# Designing a minibinder for PqqD

The target was the bacterial pyrroloquinoline quinone biosynthesis protein PqqD.

Target sequence: MIIRKDAVYVPSEDIVAREIEGEIIIVPLAAGIGDMEDELYALNETGKAIWKLLDGRKSLEGVIATLSHDFEAEPDEVEGDVLGLVEELLKRRMLVEAESVR

Starting minibinder: SITRELRRLLRKLIKKNLPIKEIRKAMKKFLEKTLGIKSISERFEKLLKKFEIYFIVIVSMAQKGEISEKQLERGIKILEELVEDLEREAQ

The predicted pose of the binder on its target:
């Protein structure tokens, strides 16, 4: 699986997500979304911050930069967190690459 | 049938603006009335947890207009499948 940092990623239309009791719960609406052991996916505080920026407005580079700035965190640590989450969500088909005009 | 009663409940709740606590309460009343909950299998518990999360998420988002009609119908069909599975497991 190849994740392109210059690409834009957005939530799949085949999921819905809602914050319940401090976690975002991603709920599949179609077959084949999620992993075989657990179809639902919960996001902790770090995952919530990343998820809210995956709204089609920024490439992953932009997401990493925004989070590094806002949390005053090491960019390499933020990059690891972002790429790790994106990889998990892509494997589960909960995230898709948005069509790029340019 | 239990799925018909579920669909009627969902349509009633979606038209309201209830906090999650009240959504959960309505769900529990429906299940108690229709399934007669007792000591149960591990599979039943897994299905029940999944049904609860779907029910709360789908209803709460629909109440706020945060879900499309297409997404809502898909969510309702998943809830119908889950409650039918729960009914079979409760036999």
């Amino acid at each position: 699986m190849i994740i392109r940092k210059d690409a834009v990623y957005v939530p799949s239309e085949d999921i819905v997500a809602r914050e319940i009791e401090g976690e975002i719960i991603i709920v599949p609406l179609a077959a084949g979304i999620g992993d075989m052991e657990d179809e639902l996916y919960a996001l902790n505080e770090t995952g919530k911050a990343i998820w809210k920026l995956l709204d089609g407005r920024k490439s992953l580079e932009g997401v990493i930069a925004t989070l590094s700035h806002d949390f005053e965190a090491e960019p390499d640590e933020v990059e690891g967190d972002v790429l790790g989450l994106v990889e998990e969500l892509l494997k589960r088909r909960m995230l898709v690459e948005a069509e790029s005009v340019r | 049938s239990i799925t018909r009663e579920l669909r009627r409940l969902l349509r009633k709740l979606i038209k309201k603006n209830l906090p999650i606590k009240e959504i959960r309460k309505a769900m529990k009343k429906f299940l108690e009335k229709t399934l007669g909950i007792k000591s149960i299998s591990e599979r039943f518990e897994k299905l029940l947890k999944k049904f609860e999360i779907y029910f709360i998420v789908i209803v709460s988002m629909a109440q706020k207009g945060e879900i499309s009609e297409k997404q809502l119908e898909r969510g309702i069909k998943i809830l119908e499948e889950l409650v039918e599975d729960l009914e079979r497991e409760a036999q």

All structures and binding effects described here were computed, and none should be taken as an experimental result.

## Trial 1: K64W/I78Y

We begin with two replacements in the binder. K64, on helix 3, lay against the target's R18 despite their shared positive charge, and I78, on helix 4, rested on the target's L29. The variant was predicted to bind more weakly than the starting design, which remained our reference, meaning the best design so far. The model could not place it with confidence. Perhaps the aromatic rings were too bulky, though either replacement could have been responsible.

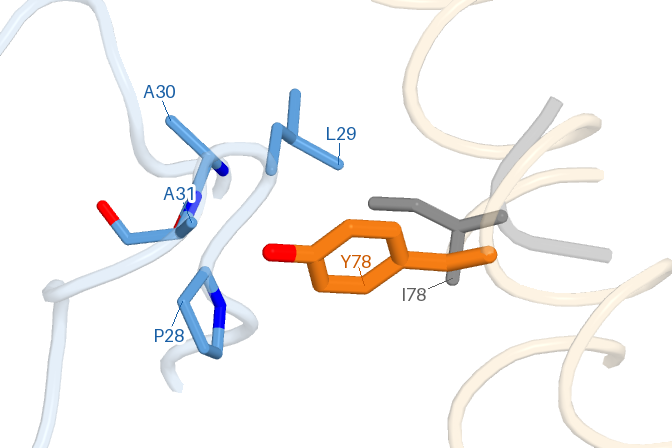
I78Y near the target's P28, L29, A30 and A31, with the old side chain in gray, the new one in orange and target residues in blue. In every panel, a dashed line is a polar contact in that particular model; the text goes by what most predictions agree on, which may be fewer bonds.

## Trial 2: I56Q/E66R

The binder's I56, on helix 3, grazed the target's I20, while E66, in the following loop, just reached the target's R18. Predicted binding was reduced, and we kept the reference. No reliable pose emerged, but there were two plausible problems: glutamine brought a polar group toward a hydrophobic side chain, and arginine brought positive charge toward another arginine.

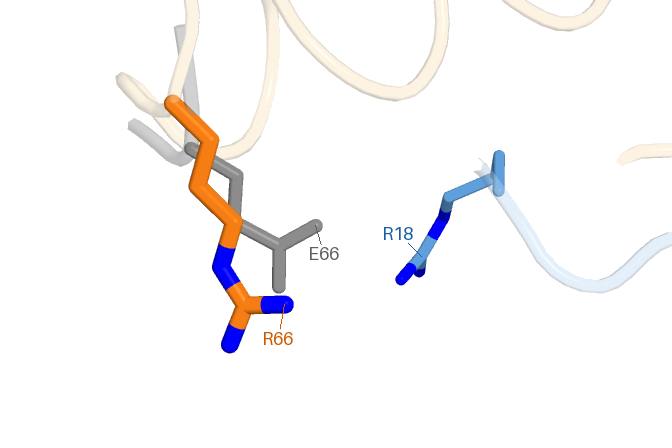
E66R beside the target's R18.

## Trial 3: M61A

Now consider M61, on the binder's helix 3, which stretched across the target's strand at V16, A17 and R18. With alanine there, the design was predicted to bind more tightly, and it became the reference.

A61 touched only R18, but look at its neighbors. The binder's V57 now reached the target's V16 and I25, and its I58 also met V16. The smaller side chain may have let the helix settle against the strands. That apparently outweighed losing the binder's K50 salt bridge to target E39 and its Y54 contact with target L40.

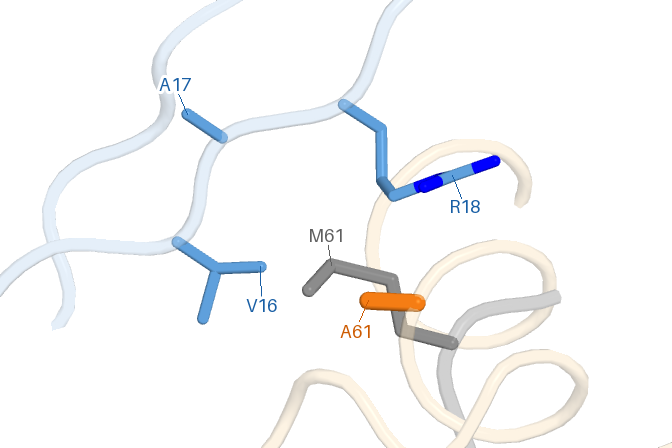
M61A alongside the target's V16, A17 and R18.

## Trial 4: R4K/L79I

Neither R4, on the binder's helix 1, nor L79, on helix 4, had a lasting contact with the target. Predicted binding was essentially unchanged, so the reference stayed. The new residues also kept clear of the target, and such conservative swaps probably altered little. The salt bridge from binder K50 to target E39 returned without evident benefit.

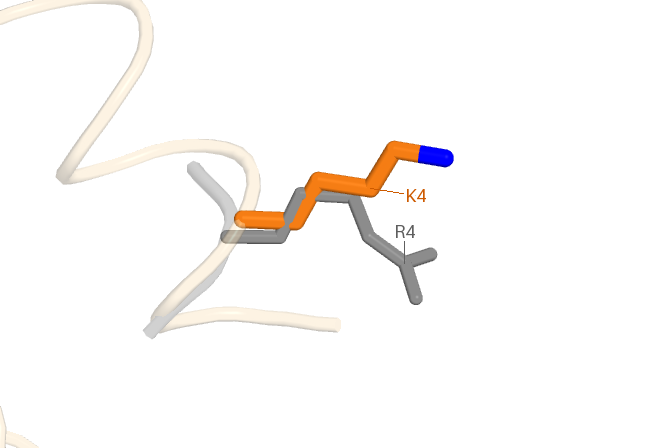
R4K, with no target residue close enough to draw.

## Trial 5: K50L/I56L

Both of these positions lay on the binder's helix 3. In the reference, K50 had no steady partner, and I56 sat against the target's I20. The pair improved predicted binding and was carried forward.

L50 now nestled against the target's M36 and L40, L56 kept the contact with target I20, and the binder's Y54 regained target L40. Leucine suits such hydrophobic neighbors and favors a helix more than isoleucine does. Either effect might have helped, and this trial could not separate them.

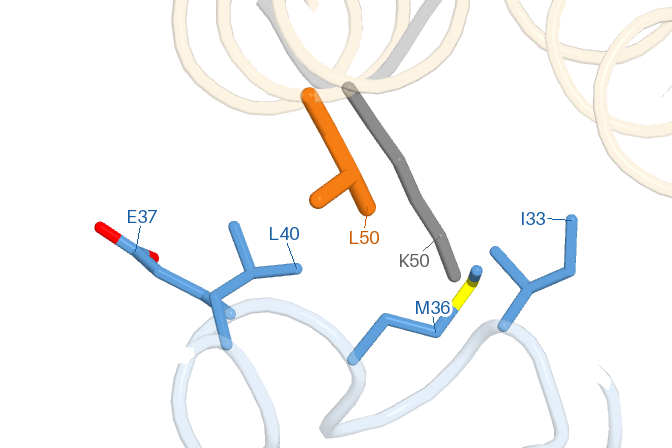
K50L among the target's I33, M36, E37 and L40.

## Trial 6: Q71E/I78V

Let us turn to the binder's helix 4. Q71 hydrogen-bonded to the target's backbone at E13 and I15 and leaned on its L29, while I78 touched target L29 and M36. This variant was predicted to bind much more weakly, and we set it aside.

It had no dependable pose. Glutamate cannot donate hydrogen bonds as glutamine does, and it would bring negative charge near the target's E13 and D14. Valine's shorter reach may also have contributed.

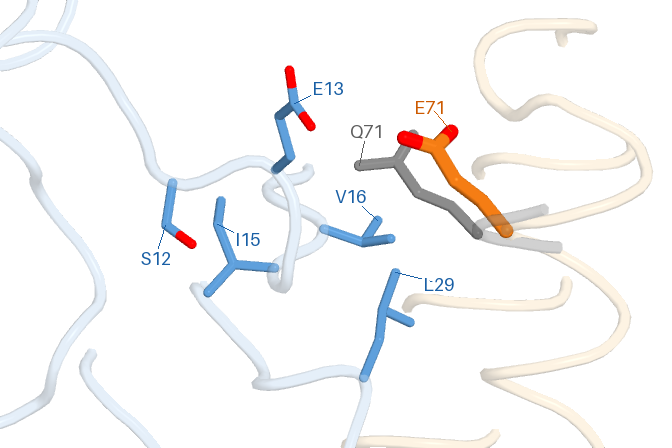
Q71E near the target's S12, E13, I15, V16 and L29.

## Trial 7: L50N

Here the binder's L50, resting on the target's M36 and L40, gave way to a small polar residue. Predicted binding hardly moved, and leucine stayed in the reference.

N50 made no persistent contact, while the binder's I20 picked up one with the target's E21. So the packing at position 50 seemed dispensable, a reason to be cautious about crediting it for the gain in trial 5.

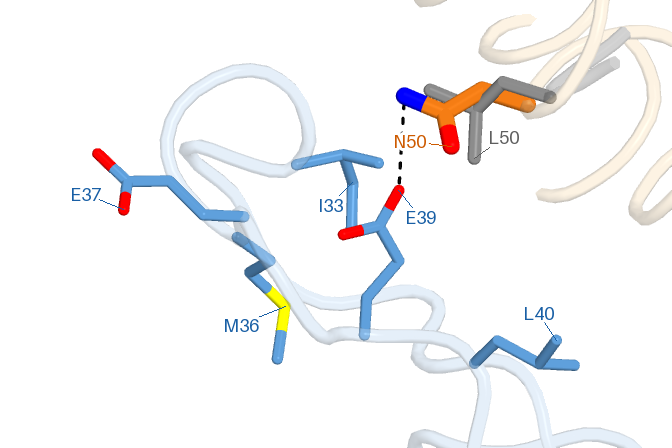
L50N with the target's I33, M36, E37, E39 and L40.

## Trial 8: R24Y/K64R

R24, on the binder's helix 2, formed a salt bridge with the target's E21, and binder K64 only brushed the target's R18. The model predicted weaker binding, leaving the reference in place.

Y24 found no steady partner, and R64 pressed its positive charge close to R18. The binder's S60 gained packing on R18, but its A61 lost that contact and its L56 lost target I20. The missing salt bridge, the repulsion, or both could explain the decline.

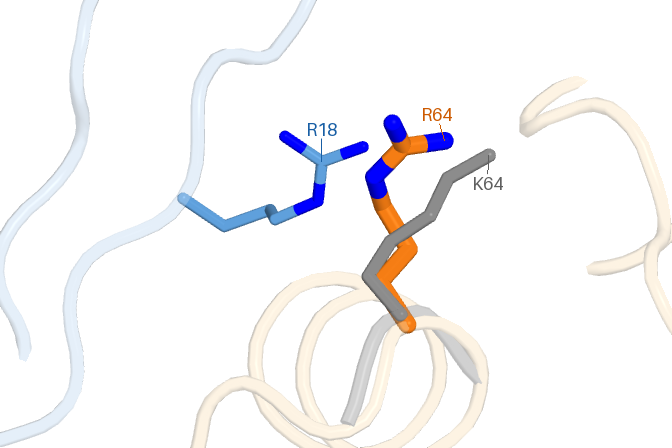
K64R next to the target's R18.

## Trial 9: G75L

G75, on the binder's helix 4, made only glancing contact with the target's L29. Leucine at this position sharply reduced predicted binding and was not kept. The model found no convincing arrangement for the complex. Glycine's lack of a side chain probably left the room that L29 needed, so a light contact need not mean an empty pocket.

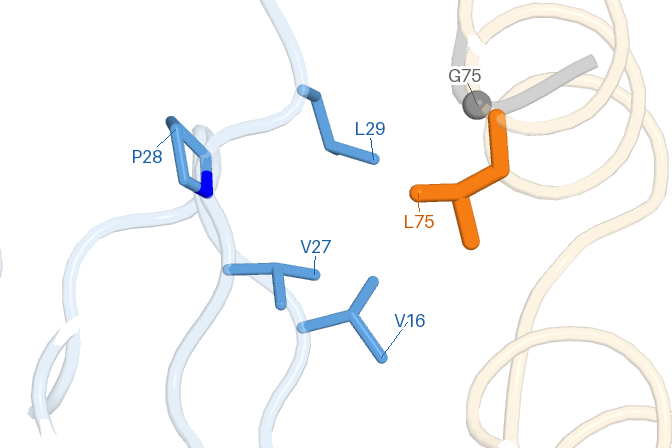
G75L with the target's V16, V27, P28 and L29.

## Trial 10: Y54M

Back on helix 3, the binder's Y54 lay against the target's V27, M36 and L40 and hydrogen-bonded to the backbone of its P28. The methionine variant was predicted to bind more weakly, so tyrosine stayed.

M54 still touched V27 and M36, but lost L40 and the hydrogen bond. Tyrosine likely suited this spot because it offered both a broad ring for packing and a hydroxyl for the backbone.

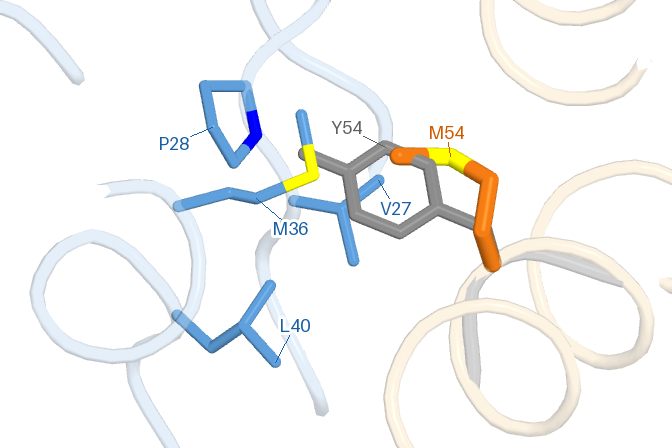
Y54M amid the target's V27, P28, M36 and L40.

## Trial 11: I67M/E81I

The binder's I67, in the loop before helix 4, contacted the target's V16, and E81, on that helix, lay against the target's I33. Together the replacements reduced predicted binding, and neither was adopted.

M67 still reached V16, but the binder's I58 no longer did, and I81 had no stable contact. Methionine may have disturbed the fit around V16, although the loss at position 81 could also have mattered.

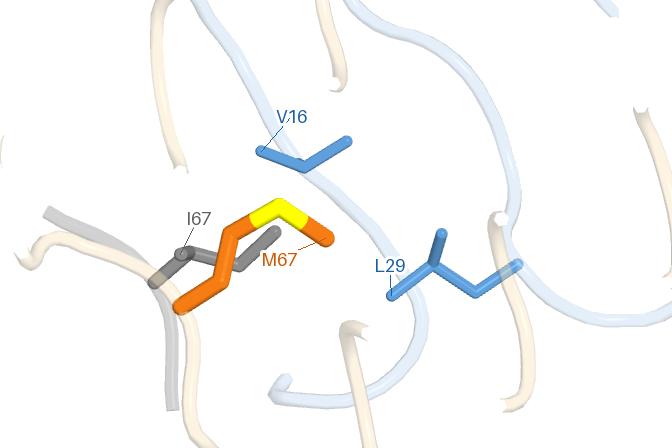
I67M near the target's V16 and L29.

## Trial 12: L56V/G75P

In the reference, binder L56 sat on the target's I20, and binder G75 skimmed the target's L29. Much weaker binding was predicted for this pair, and the reference held.

No trustworthy pose was found. Proline tends to break a helix and would also occupy space that glycine left open, making it a likely culprit. The shorter valine could have added to the loss.

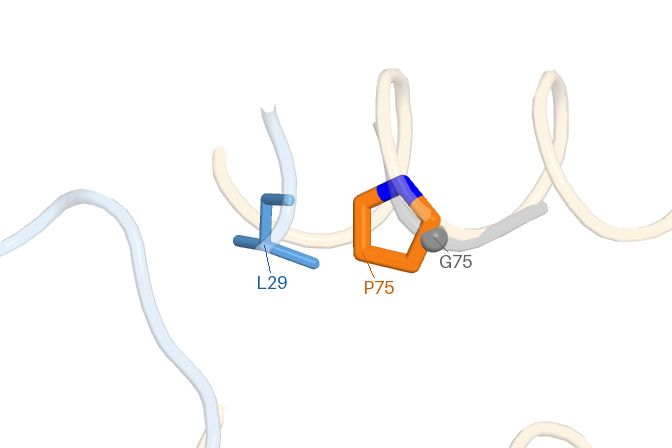
G75P near the target's L29, with the variant laid onto the earlier design's pose.

## Trial 13: I20A/I78F

Both chains had an isoleucine at position 20, and the binder's, on helix 2, touched the target's. Binder I78 rested on target L29 and M36. Predicted binding fell with these replacements, so we did not keep them.

A20 met the target's E21 instead, and the binder's L56 also lost target I20. F78 kept M36 but traded L29 for the target's I33, while binder K64 sat near the like charge of target R18. Uncovering either target I20 or L29 could have been costly.

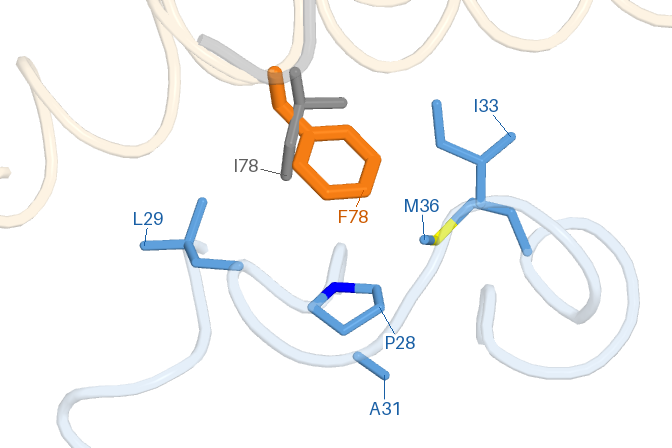
I78F with the target's P28, L29, A31, I33 and M36.

## Trial 14: E45K

This replacement reversed the charge of E45, a residue on the binder's helix 3 with no regular target contact. The variant was predicted to bind more tightly and took over as the reference.

K45 had no regular contact either, so the contacts did not explain the gain. A longer-range attraction to this acidic target was one possibility.

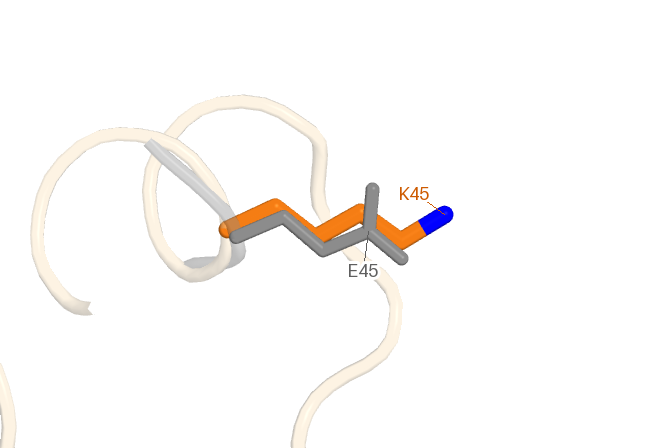
E45K, with no target residue near enough to appear.

## Trial 15: G75Y

We return to the binder's G75, at the edge of contact with the target's L29. With tyrosine, predicted binding was greatly reduced, and glycine was retained. As with leucine and the proline-containing pair, the pose was uncertain. The simplest reading was that helix 4 passed too close to the target here to accommodate a sizeable side chain.

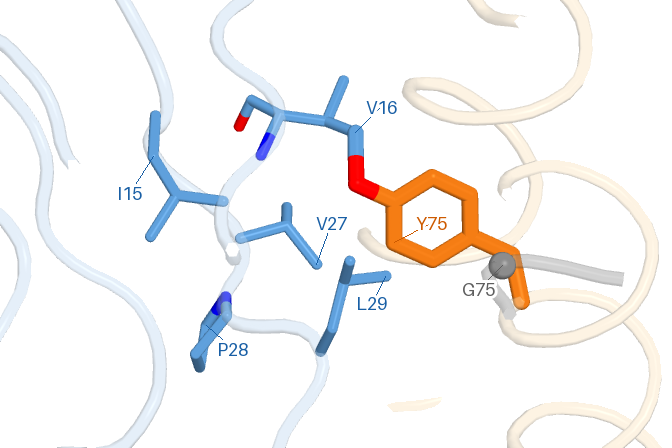
G75Y with the target's I15, V16, V27, P28 and L29.

## Trial 16: V57D

The binder's V57, on helix 3, was tucked against the target's V16, I25 and V27. The aspartate variant was predicted to bind far more weakly and was discarded. The model could not settle on a pose. Burying a carboxylate among these hydrophobic residues would strip away its water with little to compensate, which probably accounted for the result.

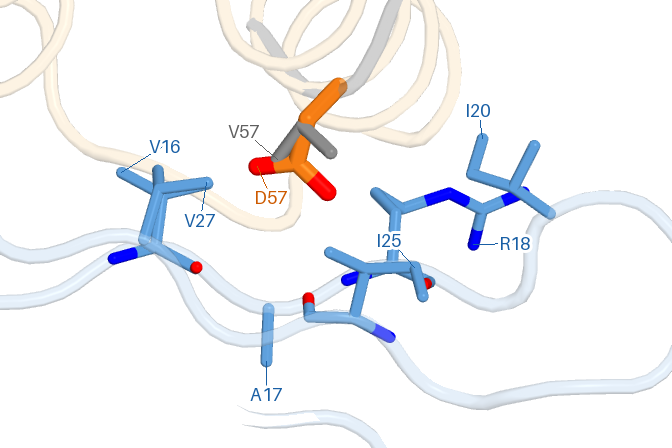
V57D, with the variant laid onto the earlier design's pose, among the target's V16, A17, R18, I20, I25 and V27.

## Trial 17: I53M/E81Q

I53, on the binder's helix 3, contacted the target's L40, and binder E81 lightly touched the target's I33. Predicted binding stayed about level, and so the reference was unchanged.

M53 kept the contact with L40, suggesting that another hydrophobic side chain could serve there. Q81 had no steady partner. Packing of binder L50 on target E37 and binder R74 on target D14 also disappeared, at little apparent cost.

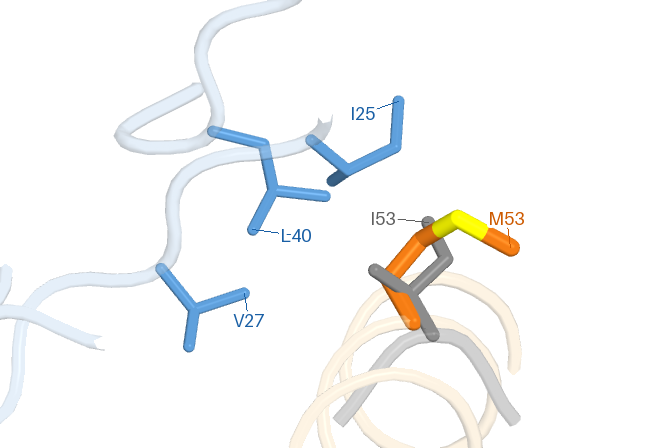
I53M near the target's I25, V27 and L40.

## Trial 18: I40E/E81K

The binder's I40 sat in a loop without a consistent target contact, while its E81 grazed the target's I33. Predicted binding improved, and both replacements entered the reference.

E40 stayed out of contact and K81 still only grazed I33, so the interface offered no clear explanation. A polar loop residue may have suited the solvent, or lysine may have suited the target's negative charge. Neither replacement was tested alone.

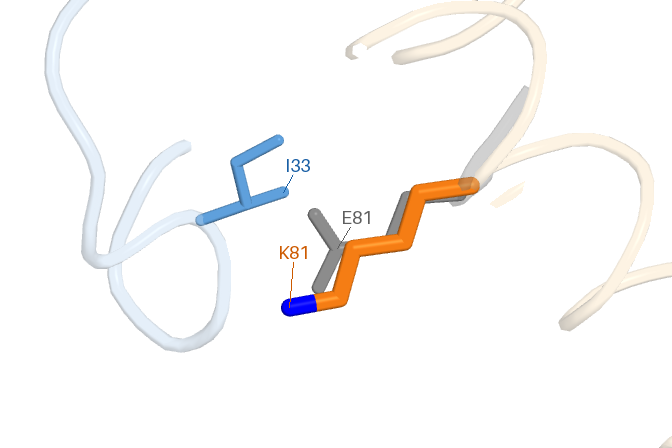
E81K beside the target's I33.

## Trial 19: A61M/Q71E

Binder A61 touched the target's R18, and binder Q71 hydrogen-bonded to the target's backbone at E13 and I15 while resting on its L29. The combination was predicted to bind much more weakly, and the reference stood.

M61 again spanned the target's V16, A17 and R18, and the binder's V57 and I58 lost V16, reversing gains from trial 3. E71 touched V16 and L29 but lacked the backbone hydrogen bonds, and binder K64 lay near the positive charge of R18. Both replacements probably contributed, although Q71E was never tested by itself.

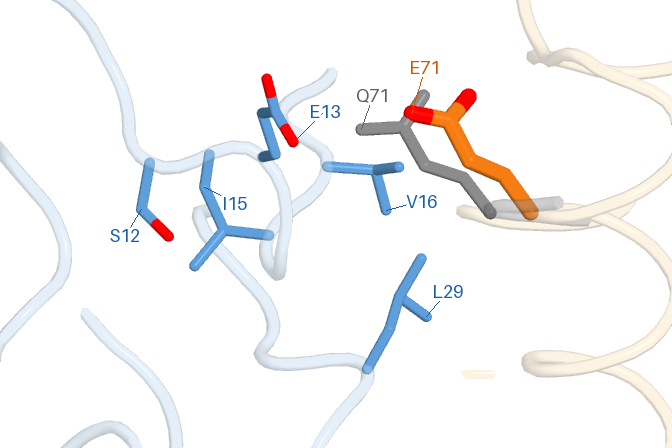
Q71E with the target's S12, E13, I15, V16 and L29.

## What the predictions favored

The best design overall came from trial 18 and carried I40E/E45K/K50L/I56L/M61A/E81K. It had a confidently modelled interface and was predicted to bind much more tightly than the starting design.

Final sequence: SITRELRRLLRKLIKKNLPIKEIRKAMKKFLEKTLGIKSESERFKKLLKLFEIYFLVIVSAAQKGEISEKQLERGIKILEKLVEDLEREAQ

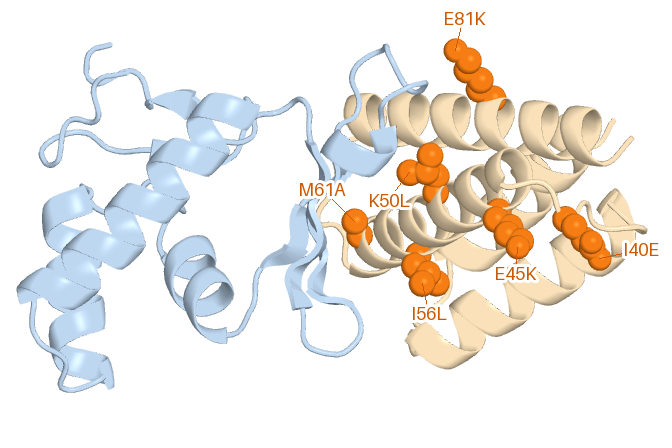
The whole final complex, with the target in pale blue, the binder in pale orange and side chains that differ from the start as orange spheres.

So what did this target want? The predictions favored hydrophobic packing along the binder's helix 3, with valine at 57 against the target's V16, I25 and V27, and a small alanine at 61. Tyrosine at 54 supplied both packing and a hydrogen bond to the backbone of target P28. In the favored design, binder I58 and I67 also covered target V16, binder I20 and L56 covered target I20, and binder I78 met target L29. Position 53 tolerated methionine, and position 50 even asparagine.

Around that core, the favored design kept polar partners matched to the target. Binder Q71 bonded to the backbone of E13 and I15, and binder S60 to R18. The binder's R24, E66 and R74 formed salt bridges with the target's E21, R18 and D14, respectively. None of these was changed alone, so their individual worth remained uncertain.

The clearest predicted penalties came from a charge at binder position 57 and from replacing glycine at 75. With less certainty, because the replacements came in pairs, the predictions also argued against glutamate at 71, aromatic rings at 78, and arginine at 64 or 66, facing the target's R18.